# A minibinder against a dinitrogenase iron-molybdenum cofactor biosynthesis domain

A glycine-rich loop offers a binder little to grip except backbone, whose polar groups must find new partners when water is displaced. At this site such a loop runs into a helix, with exposed aromatic side chains nearby and charged ones around the rim. The target was a dinitrogenase iron-molybdenum cofactor biosynthesis domain-containing protein, and the binder was a helical miniprotein of 94 residues. Every structure here was computed, and every binding outcome was inferred from those structures rather than measured.

Target sequence: MRMAIASEGKDSNSDISSAAARAPYFLIYEDKKLVETMKNPFAIGGGGAGWSVAHIMAKNKVDLFIAGKLGENLESALNGKNIAFREENGKKVSDILEEL

Starting binder: MSPPDLADFVLASMVDLTEEESLRIALERIRKFSLKQLKAVYRIVNADPDAYLKAFVATAKSEEEKKKIRKNFKRNAKVVRKELKKEIKKKKAQ

A model of the two together, with the target as the first chain:
Amino acid sequence: MRMAIASEGKDSNSDISSAAARAPYFLIYEDKKLVETMKNPFAIGGGGAGWSVAHIMAKNKVDLFIAGKLGENLESALNGKNIAFREENGKKVSDILEEL
Amino acid sequence: MSPPDLADFVLASMVDLTEEESLRIALERIRKFSLKQLKAVYRIVNADPDAYLKAFVATAKSEEEKKKIRKNFKRNAKVVRKELKKEIKKKKAQ
Repeated sequence: MRMAIASEGKDSNSDISSAAARAPYFLIYEDKKLVETMKNPFAIGGGGAGWSVAHIMAKNKVDLFIAGKLGENLESALNGKNIAFREENGKKVSDILEEL
Repeated sequence: MSPPDLADFVLASMVDLTEEESLRIALERIRKFSLKQLKAVYRIVNADPDAYLKAFVATAKSEEEKKKIRKNFKRNAKVVRKELKKEIKKKKAQ
């Protein structure tokens, strides 16, 4: 099971990001082990990013996407690629790993 | 969806390596856009396509994947741009 967590920083001590598709980083976990720290190329810039980020998640075979907030466009895009999602506000990445 | 979100959908379909029908679906959806949406999307898609391509290339895991992303984008951008212009012309005539 591959999980991507929108993160304000590069490691599990980081806050889960509420910027979602504009988060600075996506931390990709396989069975609770970090396999990639991805710098989000869509974190900066104008326009929409939800469909682009959903595409990146599908390309990386992500099964579950976690962020502090999700917008309707990102939710729709993730649904279109059969990627599950959860909102986890006010938590660190490590908190989510312990709960799963 | 807002014009920036529609443009994002269209641009992502140009580089999609995971769905062979993504371009065809995008073209079908473009044909349903209003004239206002078409004009706004056309402007956004053409404003800085190289920056968008650079962002997707940055996510690639290999040089082979980078080449595929660039090739798909170059080919599909021509097709999408042509469809947008065609639909704009068609809806102006209505």

In the starting model, binder helix 1 lay along the target's glycine loop and Trp51, while helix 3 covered the target's Pro41, Phe42 and Ile56. Each round applied mutations to the working design, the best binder so far, and was judged against it. Mutated positions always belong to the binder.

## Helix 3 and the charged rim

Round 1 changed Thr59 to Ala, Glu65 to Tyr and Ile69 to Leu, after which the binder was predicted to hold the target more loosely than the starting design. Thr59 had touched target Pro41 and Ile56 and hydrogen-bonded to target Lys59; alanine reached only Ile56. Tyr65 gave up a salt bridge to that same lysine, and Leu69 made no lasting contact. The lost polar pairings probably contributed, and the variant was dropped.

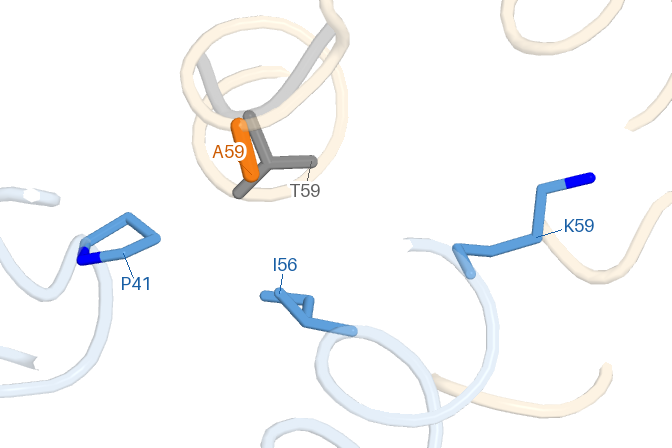
Thr59 to Ala beside target Pro41, Ile56 and Lys59, with the old side chain gray, the new one orange and target residues blue. Throughout, dashed lines are the polar contacts of just the one model drawn; the text counts only contacts that most of the models share.

For Leu17 to Arg, Ala55 to Gly and Lys61 to Trp in round 2, the computed call was that binding fell sharply. The variant could not be placed reliably, so only the old contacts offered clues. Lys61 had formed a salt bridge with target Glu36 and a hydrogen bond with target Asn60, and tryptophan lacks the charge for that bridge. The starting design stayed.

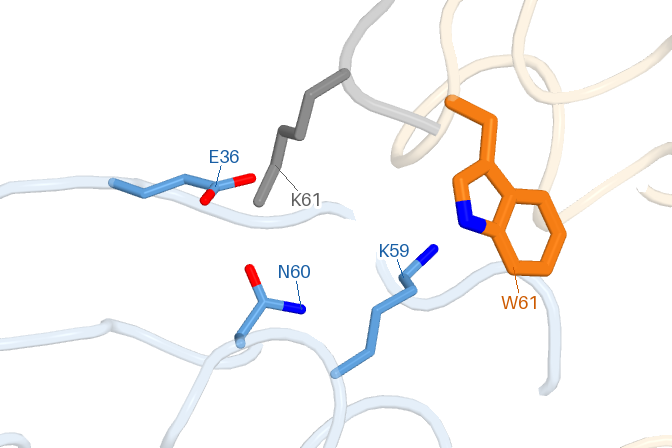
Lys61 to Trp, overlaid on the earlier pose, with target Glu36, Lys59 and Asn60.

Round 3 set Asp48 to Asn, Tyr52 to Lys and Ala55 to Gly against the working design, and the variant was predicted to bind far tighter. Lys52 kept tyrosine's contact with target Phe42 and its hydrogen bond to target Ser52, and added a bond to the backbone of target Gly48. A flexible chain ending in an amine plausibly suits a spot between a ring and exposed carbonyls. Gly55 only grazed target Pro41 and Phe42, which alanine had rested against, and Asn48 made no lasting contact. None could be credited alone, and all three were carried forward.

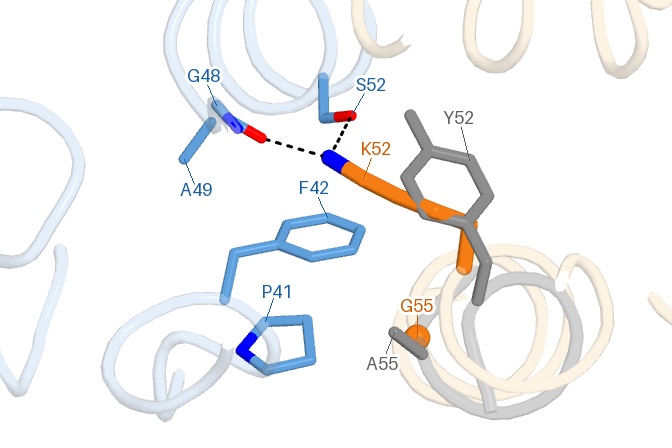
Tyr52 to Lys and Ala55 to Gly near target Pro41, Phe42, Gly48, Ala49 and Ser52.

## The glycine loop and the aromatic residues

Round 4 tried Asp5 to Asn, Asp8 to Gly and Ala12 to Glu; modelled binding dropped steeply. Asp8 had hydrogen-bonded to the target backbone from Ala49 through Ser52 and to the Ser52 side chain, as a carboxylate can where amide groups lie open at the start of a helix. Glycine lost this network, and the pose shifted. Asn5 still engaged target Asn73, and Glu12 gained bonds to target Trp51, His55 and Lys81, apparently without compensating. The mutations were discarded.

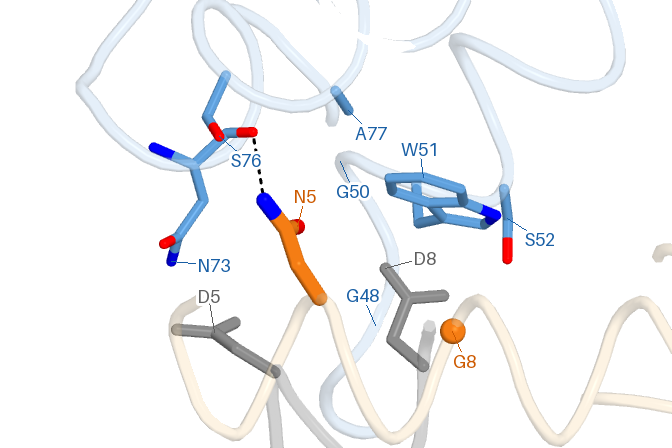
Asp8 to Gly and Asp5 to Asn with target Gly48, Gly50, Trp51, Ser52 and Asn73.

In round 5, changing Met1 to Phe, Gly55 to Met and Phe56 to Tyr hurt predicted binding badly. Phe1 reached target Asn73 and Ser76, and Met55 settled against target Pro41 and Phe42. Tyr56 lost phenylalanine's contact with target Ile56 and hydrogen-bonded to target Ser52, while binder Lys52 lost its own bond to that serine. The new hydroxyl may have competed with the lysine. Nothing was kept.

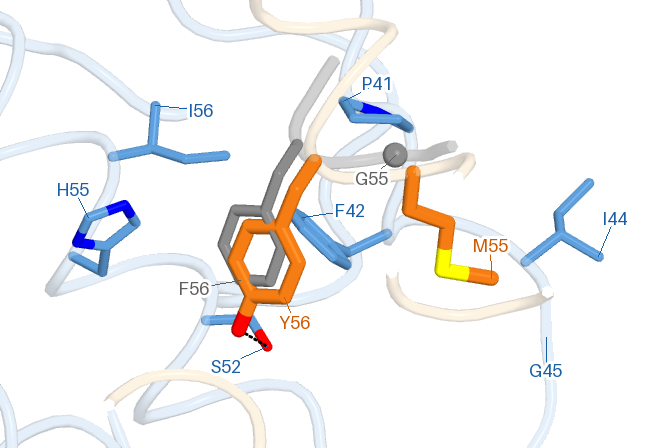
Phe56 to Tyr and Gly55 to Met among target Pro41, Phe42, Ser52, His55 and Ile56.

After Asp8 to Tyr, Phe9 to Tyr and Ala12 to Ile in round 6, the expected grip was much looser than the working design's. No dependable complex emerged. All three original residues had touched target Trp51, so added bulk may have crowded it, besides removing the carboxylate. The working design stood.

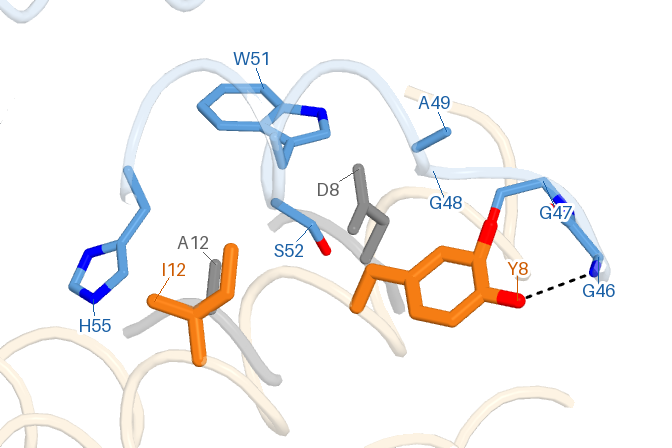
Asp8 to Tyr and Ala12 to Ile by the target's Gly46 to Ala49 loop, Trp51, Ser52 and His55.

The prediction for round 7, Asp8 to Tyr, Asp16 to Asn and Arg29 to Tyr, was a large fall in binding. Placement was again uncertain. Asp16 had rested on target His55, and Arg29 had only brushed target Trp51. Tyr8, shared with the previous round, was the likeliest cause, and the variant was set aside.

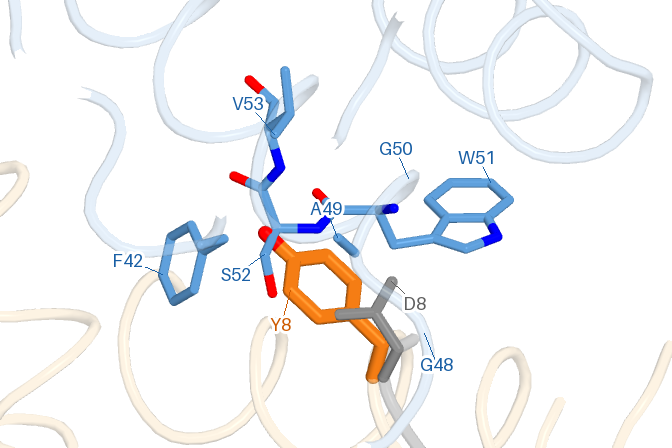
Asp8 to Tyr, overlaid on the earlier pose, with target Phe42 and Gly48 through Val53.

## The flanks and centre of the site

Compared with the working design, round 8's Met1 to Ser, Asp16 to Glu and Glu65 to Arg variant was computed to bind far more weakly. Its position on the target was unresolved. Arg65 replaced the salt-bridge partner of target Lys59 with a like charge, a possible source of repulsion. The effects of shortening Met1 and lengthening Asp16 could not be separated from this, and none was retained.

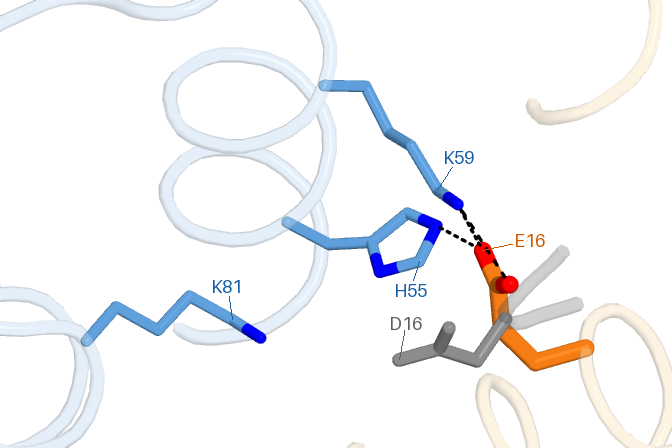
Asp16 to Glu near target His55, Lys59 and Lys81.

Round 9 tested Asp5 to Thr, Arg29 to Leu and Lys52 to Arg; binding plunged in the model. No trustworthy arrangement was found. Asp5 had hydrogen-bonded to target Asn73. Arginine preserved the charge at position 52, but its broad guanidinium may not have fitted between target Gly48 and Ser52. The working design was unchanged.

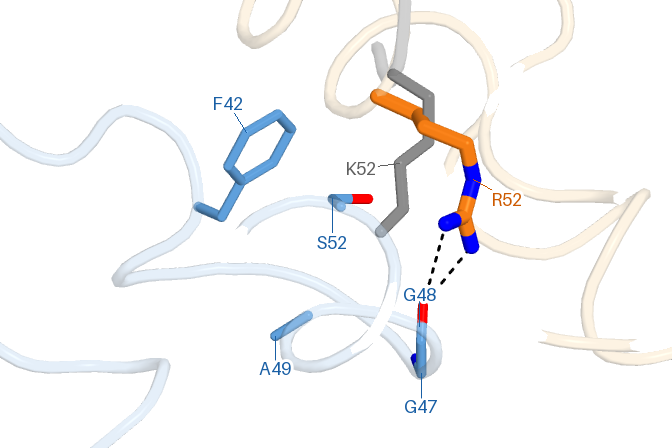
Lys52 to Arg with target Phe42, Gly47, Gly48, Ala49 and Ser52.

The round 10 combination, Asp8 to Trp, Phe9 to Ala and Gly55 to Arg, severely harmed predicted binding. The model gave no credible complex. The mutations removed the carboxylate at the glycine loop, took a ring away from target Trp51 and put a large cation where glycine had neighboured target Pro41 and Phe42. Any of these could have mattered, and all were dropped.

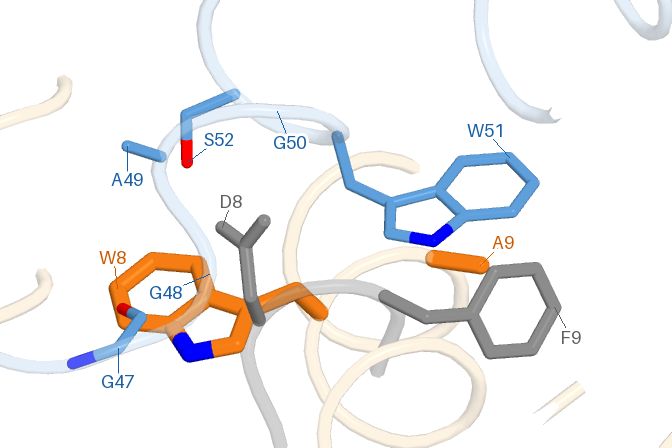
Asp8 to Trp and Phe9 to Ala beside target Gly47 through Ser52.

With Asp8 to Ile, Lys52 to Val and Thr59 to Val in round 11, the binder was expected to hold on far more loosely. Its pose was indeterminate. Both binder side chains that had bonded to the target's glycine loop and Ser52 became hydrocarbons, which probably masked any effect of Val59. The variant was not kept.

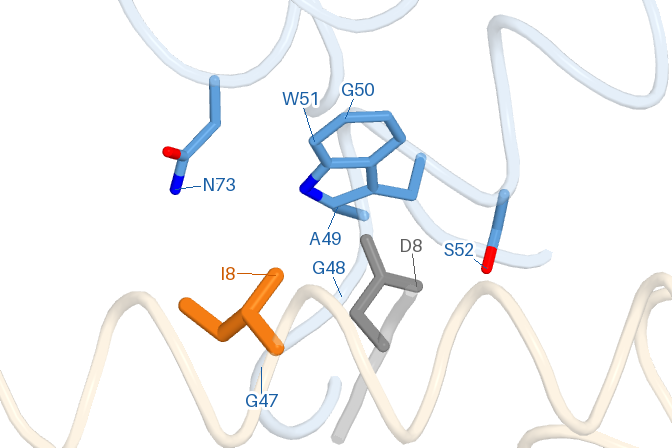
Asp8 to Ile with target Gly47 through Ser52, and Asn73.

For Pro4 to Gln, Leu17 to Val and Lys52 to Ile in round 12, the modelled verdict was much weaker binding. No reliable placement resulted. Pro4 had lain against target Gly47, Leu17 had lacked a regular partner, and isoleucine could not replace the hydrogen bonds of Lys52. Disturbing two contacts with the same loop may explain the loss. The working design remained.

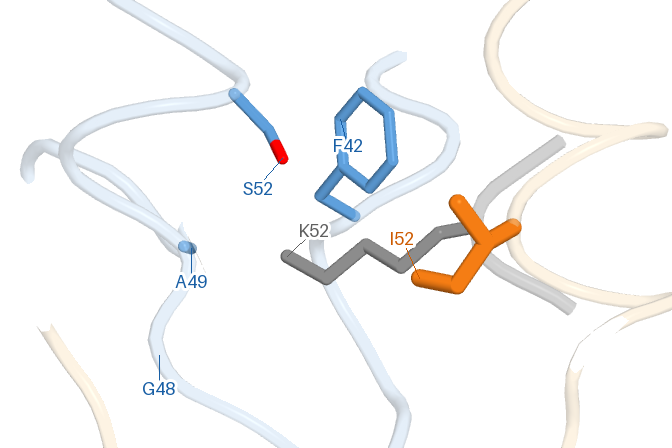
Lys52 to Ile near target Phe42, Gly48, Ala49 and Ser52.

Against the working design, the Asp8 to Leu, Leu17 to Arg and Phe56 to Leu variant of round 13 was predicted to bind far worse. It too lacked a convincing pose. Leucine resembles aspartate in shape but cannot accept hydrogen bonds, suggesting that shape was not enough at position 8, although the ring of Phe56 was lost as well. The variant was discarded.

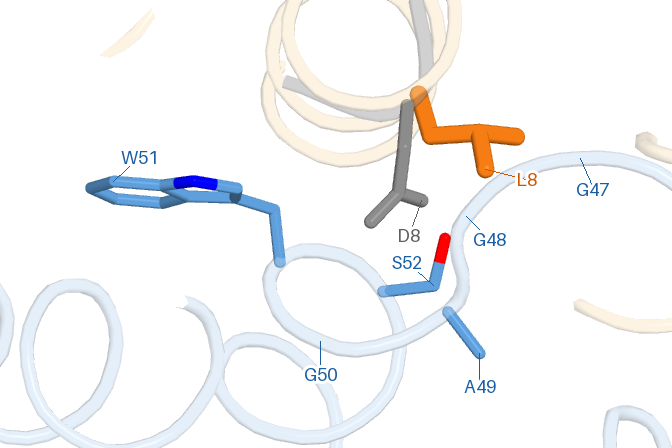
Asp8 to Leu, overlaid on the earlier pose, with target Gly47 through Ser52.

## The periphery and the face opposite helix 3

Round 14 tried Leu11 to Phe, Val15 to Ala and Gln37 to Glu; computed binding rose. Ala15 touched target His55 as valine had, and the other two positions had no lasting target contact before or after. The contacts did not explain the gain. This variant became the working design.

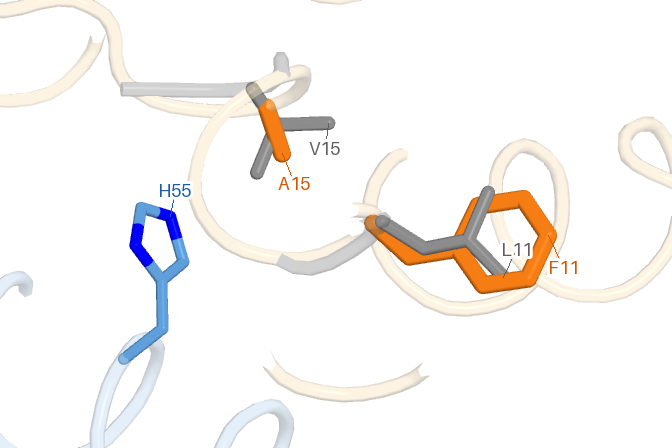
Val15 to Ala and Leu11 to Phe, shown with target His55.

In round 15, changing Ser34 to Thr, Pro49 to Leu and Thr59 to Val helped predicted binding. Val59 gave up threonine's hydrogen bonds to target Lys59, kept target Pro41 and Ile56, and also reached target Met38, a nonpolar patch that plausibly suits valine. Thr34 and Leu49 had no regular target partners, though replacing proline may have adjusted helix 3. Binder Asp8 gained a backbone-to-backbone bond with target Gly47, and binder Asn48 met target Gly46. The three mutations were adopted together.

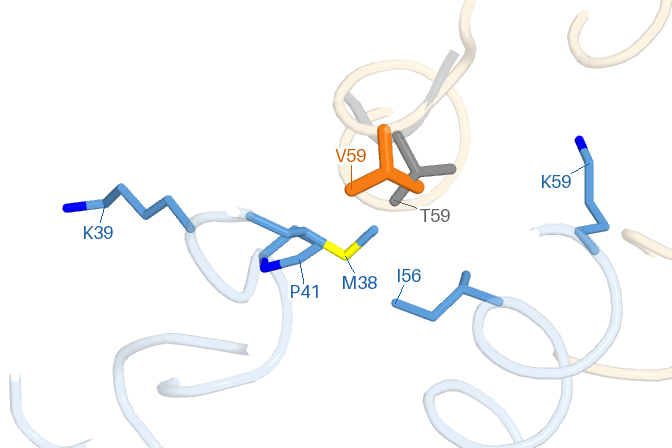
Thr59 to Val with target Met38, Lys39, Pro41, Ile56 and Lys59.

After Asp8 to Ala, Lys61 to Arg and Glu65 to Asn in round 16, the modelled hold was far looser than the working design's. The complex could not be predicted reliably. Alanine removed the side-chain bonds to the glycine loop, and neutral Asn65 could form no salt bridge with target Lys59. These losses may have obscured any effect of the milder Arg61. Nothing was carried forward.

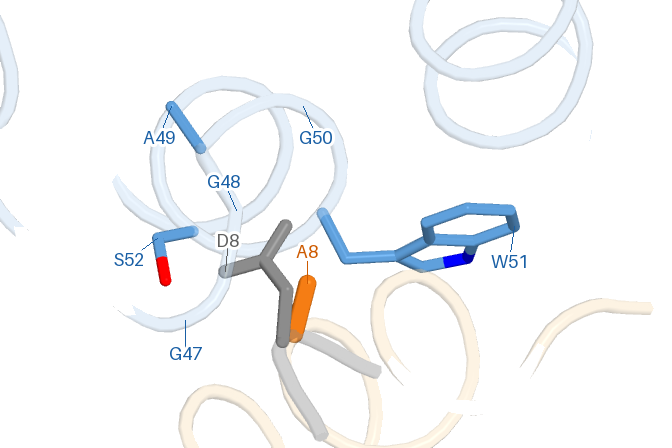
Asp8 to Ala, overlaid on the earlier pose, with target Gly47 through Ser52.

The computed call for round 17, Met1 to Phe, Leu17 to Glu and Phe56 to Leu, was that binding went down. Phe56 had spanned target Phe42, Ser52, His55 and Ile56, whereas leucine reached only Phe42. Phe1 added a contact with target Asn73. Glu17 formed a salt bridge with target Lys59, but Glu65 lost its own, and binder Asp16 left target His55. Thinner central packing probably outweighed the gains, and the working design stood.

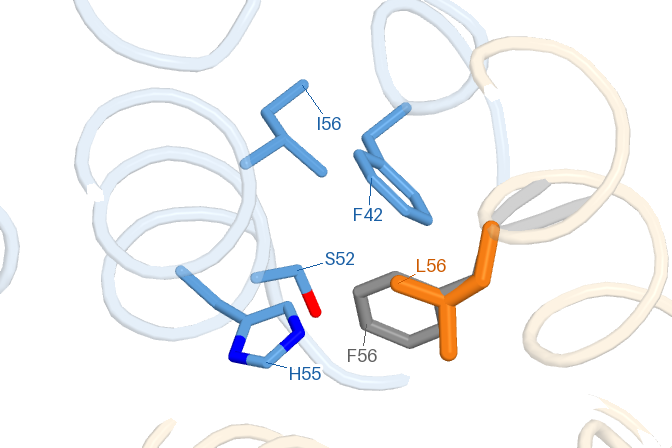
Phe56 to Leu among target Phe42, Ser52, His55 and Ile56.

Round 18's variant, Asn48 to Tyr, Phe56 to Gln and Lys61 to Tyr, was predicted to bind much more weakly than the working design. No secure pose was obtained. Glutamine put a polar amide where the ring had sat, Tyr61 lacked the charge to pair with target Glu36, and Tyr48 may have crowded target Gly46. The variant was dropped.

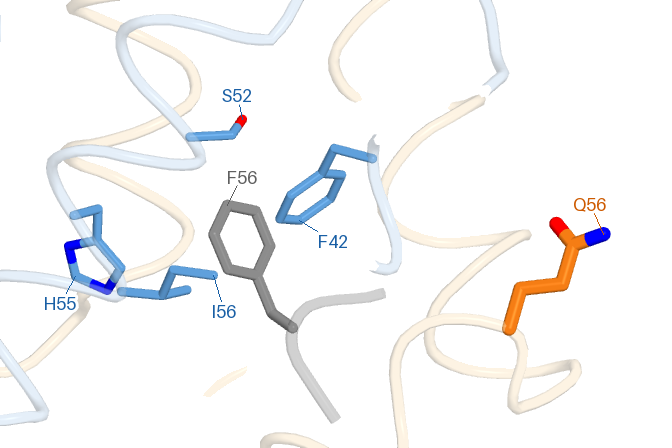
Phe56 to Gln, overlaid on the earlier pose, with target Phe42, Ser52, His55 and Ile56.

Round 19 tried Pro4 to Ser, Lys52 to Ile and Gly55 to Tyr; binding declined in the model. Ser4 stayed against target Gly47 and bonded to the backbone of target Gly48, and Tyr55 covered target Pro41 and Phe42. Ile52, however, lost lysine's hydrogen bonds and only skimmed Phe42. The loop contacts gained in round 15 also vanished, suggesting a poorer fit there. The working design was retained.

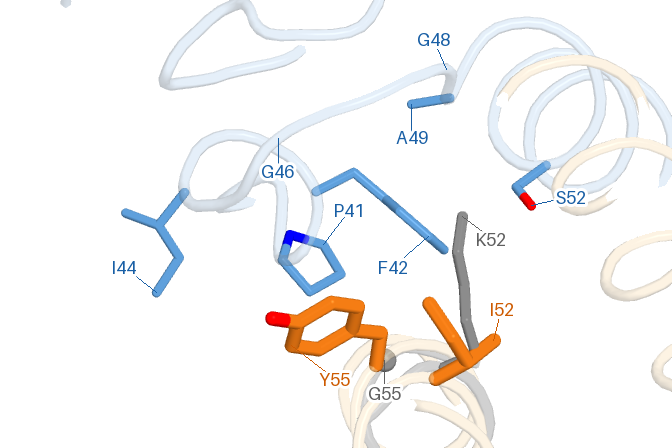
Lys52 to Ile and Gly55 to Tyr near target Pro41, Phe42, Gly46, Gly48 and Ser52.

## What the target wants from a binder

The best design overall was that of round 15, which also carried the mutations of rounds 3 and 14. It had a confidently modelled interface and was predicted to bind far better than the start.

Final binder: MSPPDLADFVFASMADLTEEESLRIALERIRKFTLKELKAVYRIVNANLDAKLKGFVAVAKSEEEKKKIRKNFKRNAKVVRKELKKEIKKKKAQ

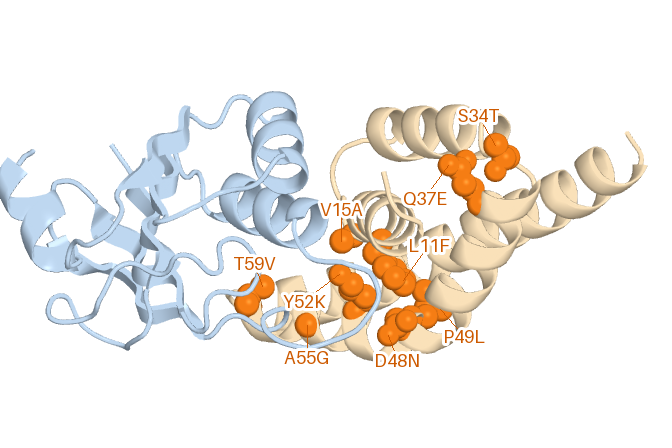
The final complex, with the target pale blue, the binder pale orange and side chains that differ from the start as orange spheres.

Because mutations always came in groups, preferences at single positions remain inferences. The predictions favored a small carboxylate at binder position 8, facing the target backbone from Ala49 to Ser52; every variant that replaced it fared far worse. They also favored Lys52, reaching target Gly48 and Ser52 alongside Phe42, and an unsubstituted ring at position 56. Valine suited position 59, against target Met38, Pro41 and Ile56.

Around this core, the favored binder placed Pro4 against target Gly47, Asp5 by target Asn73, and Met1, Phe9 and Ala12 around target Trp51. Its Ala15 and Asp16 met target His55, while its Lys61 and Glu65 paired with target Glu36 and Lys59.

The predictions argued against hydrocarbon side chains at positions 8 and 52, arginine at 52, bulk at 55, smaller or more polar residues at 56, and loss or reversal of the rim's charge pairs. New contacts at the edges did not make up for disturbing the core.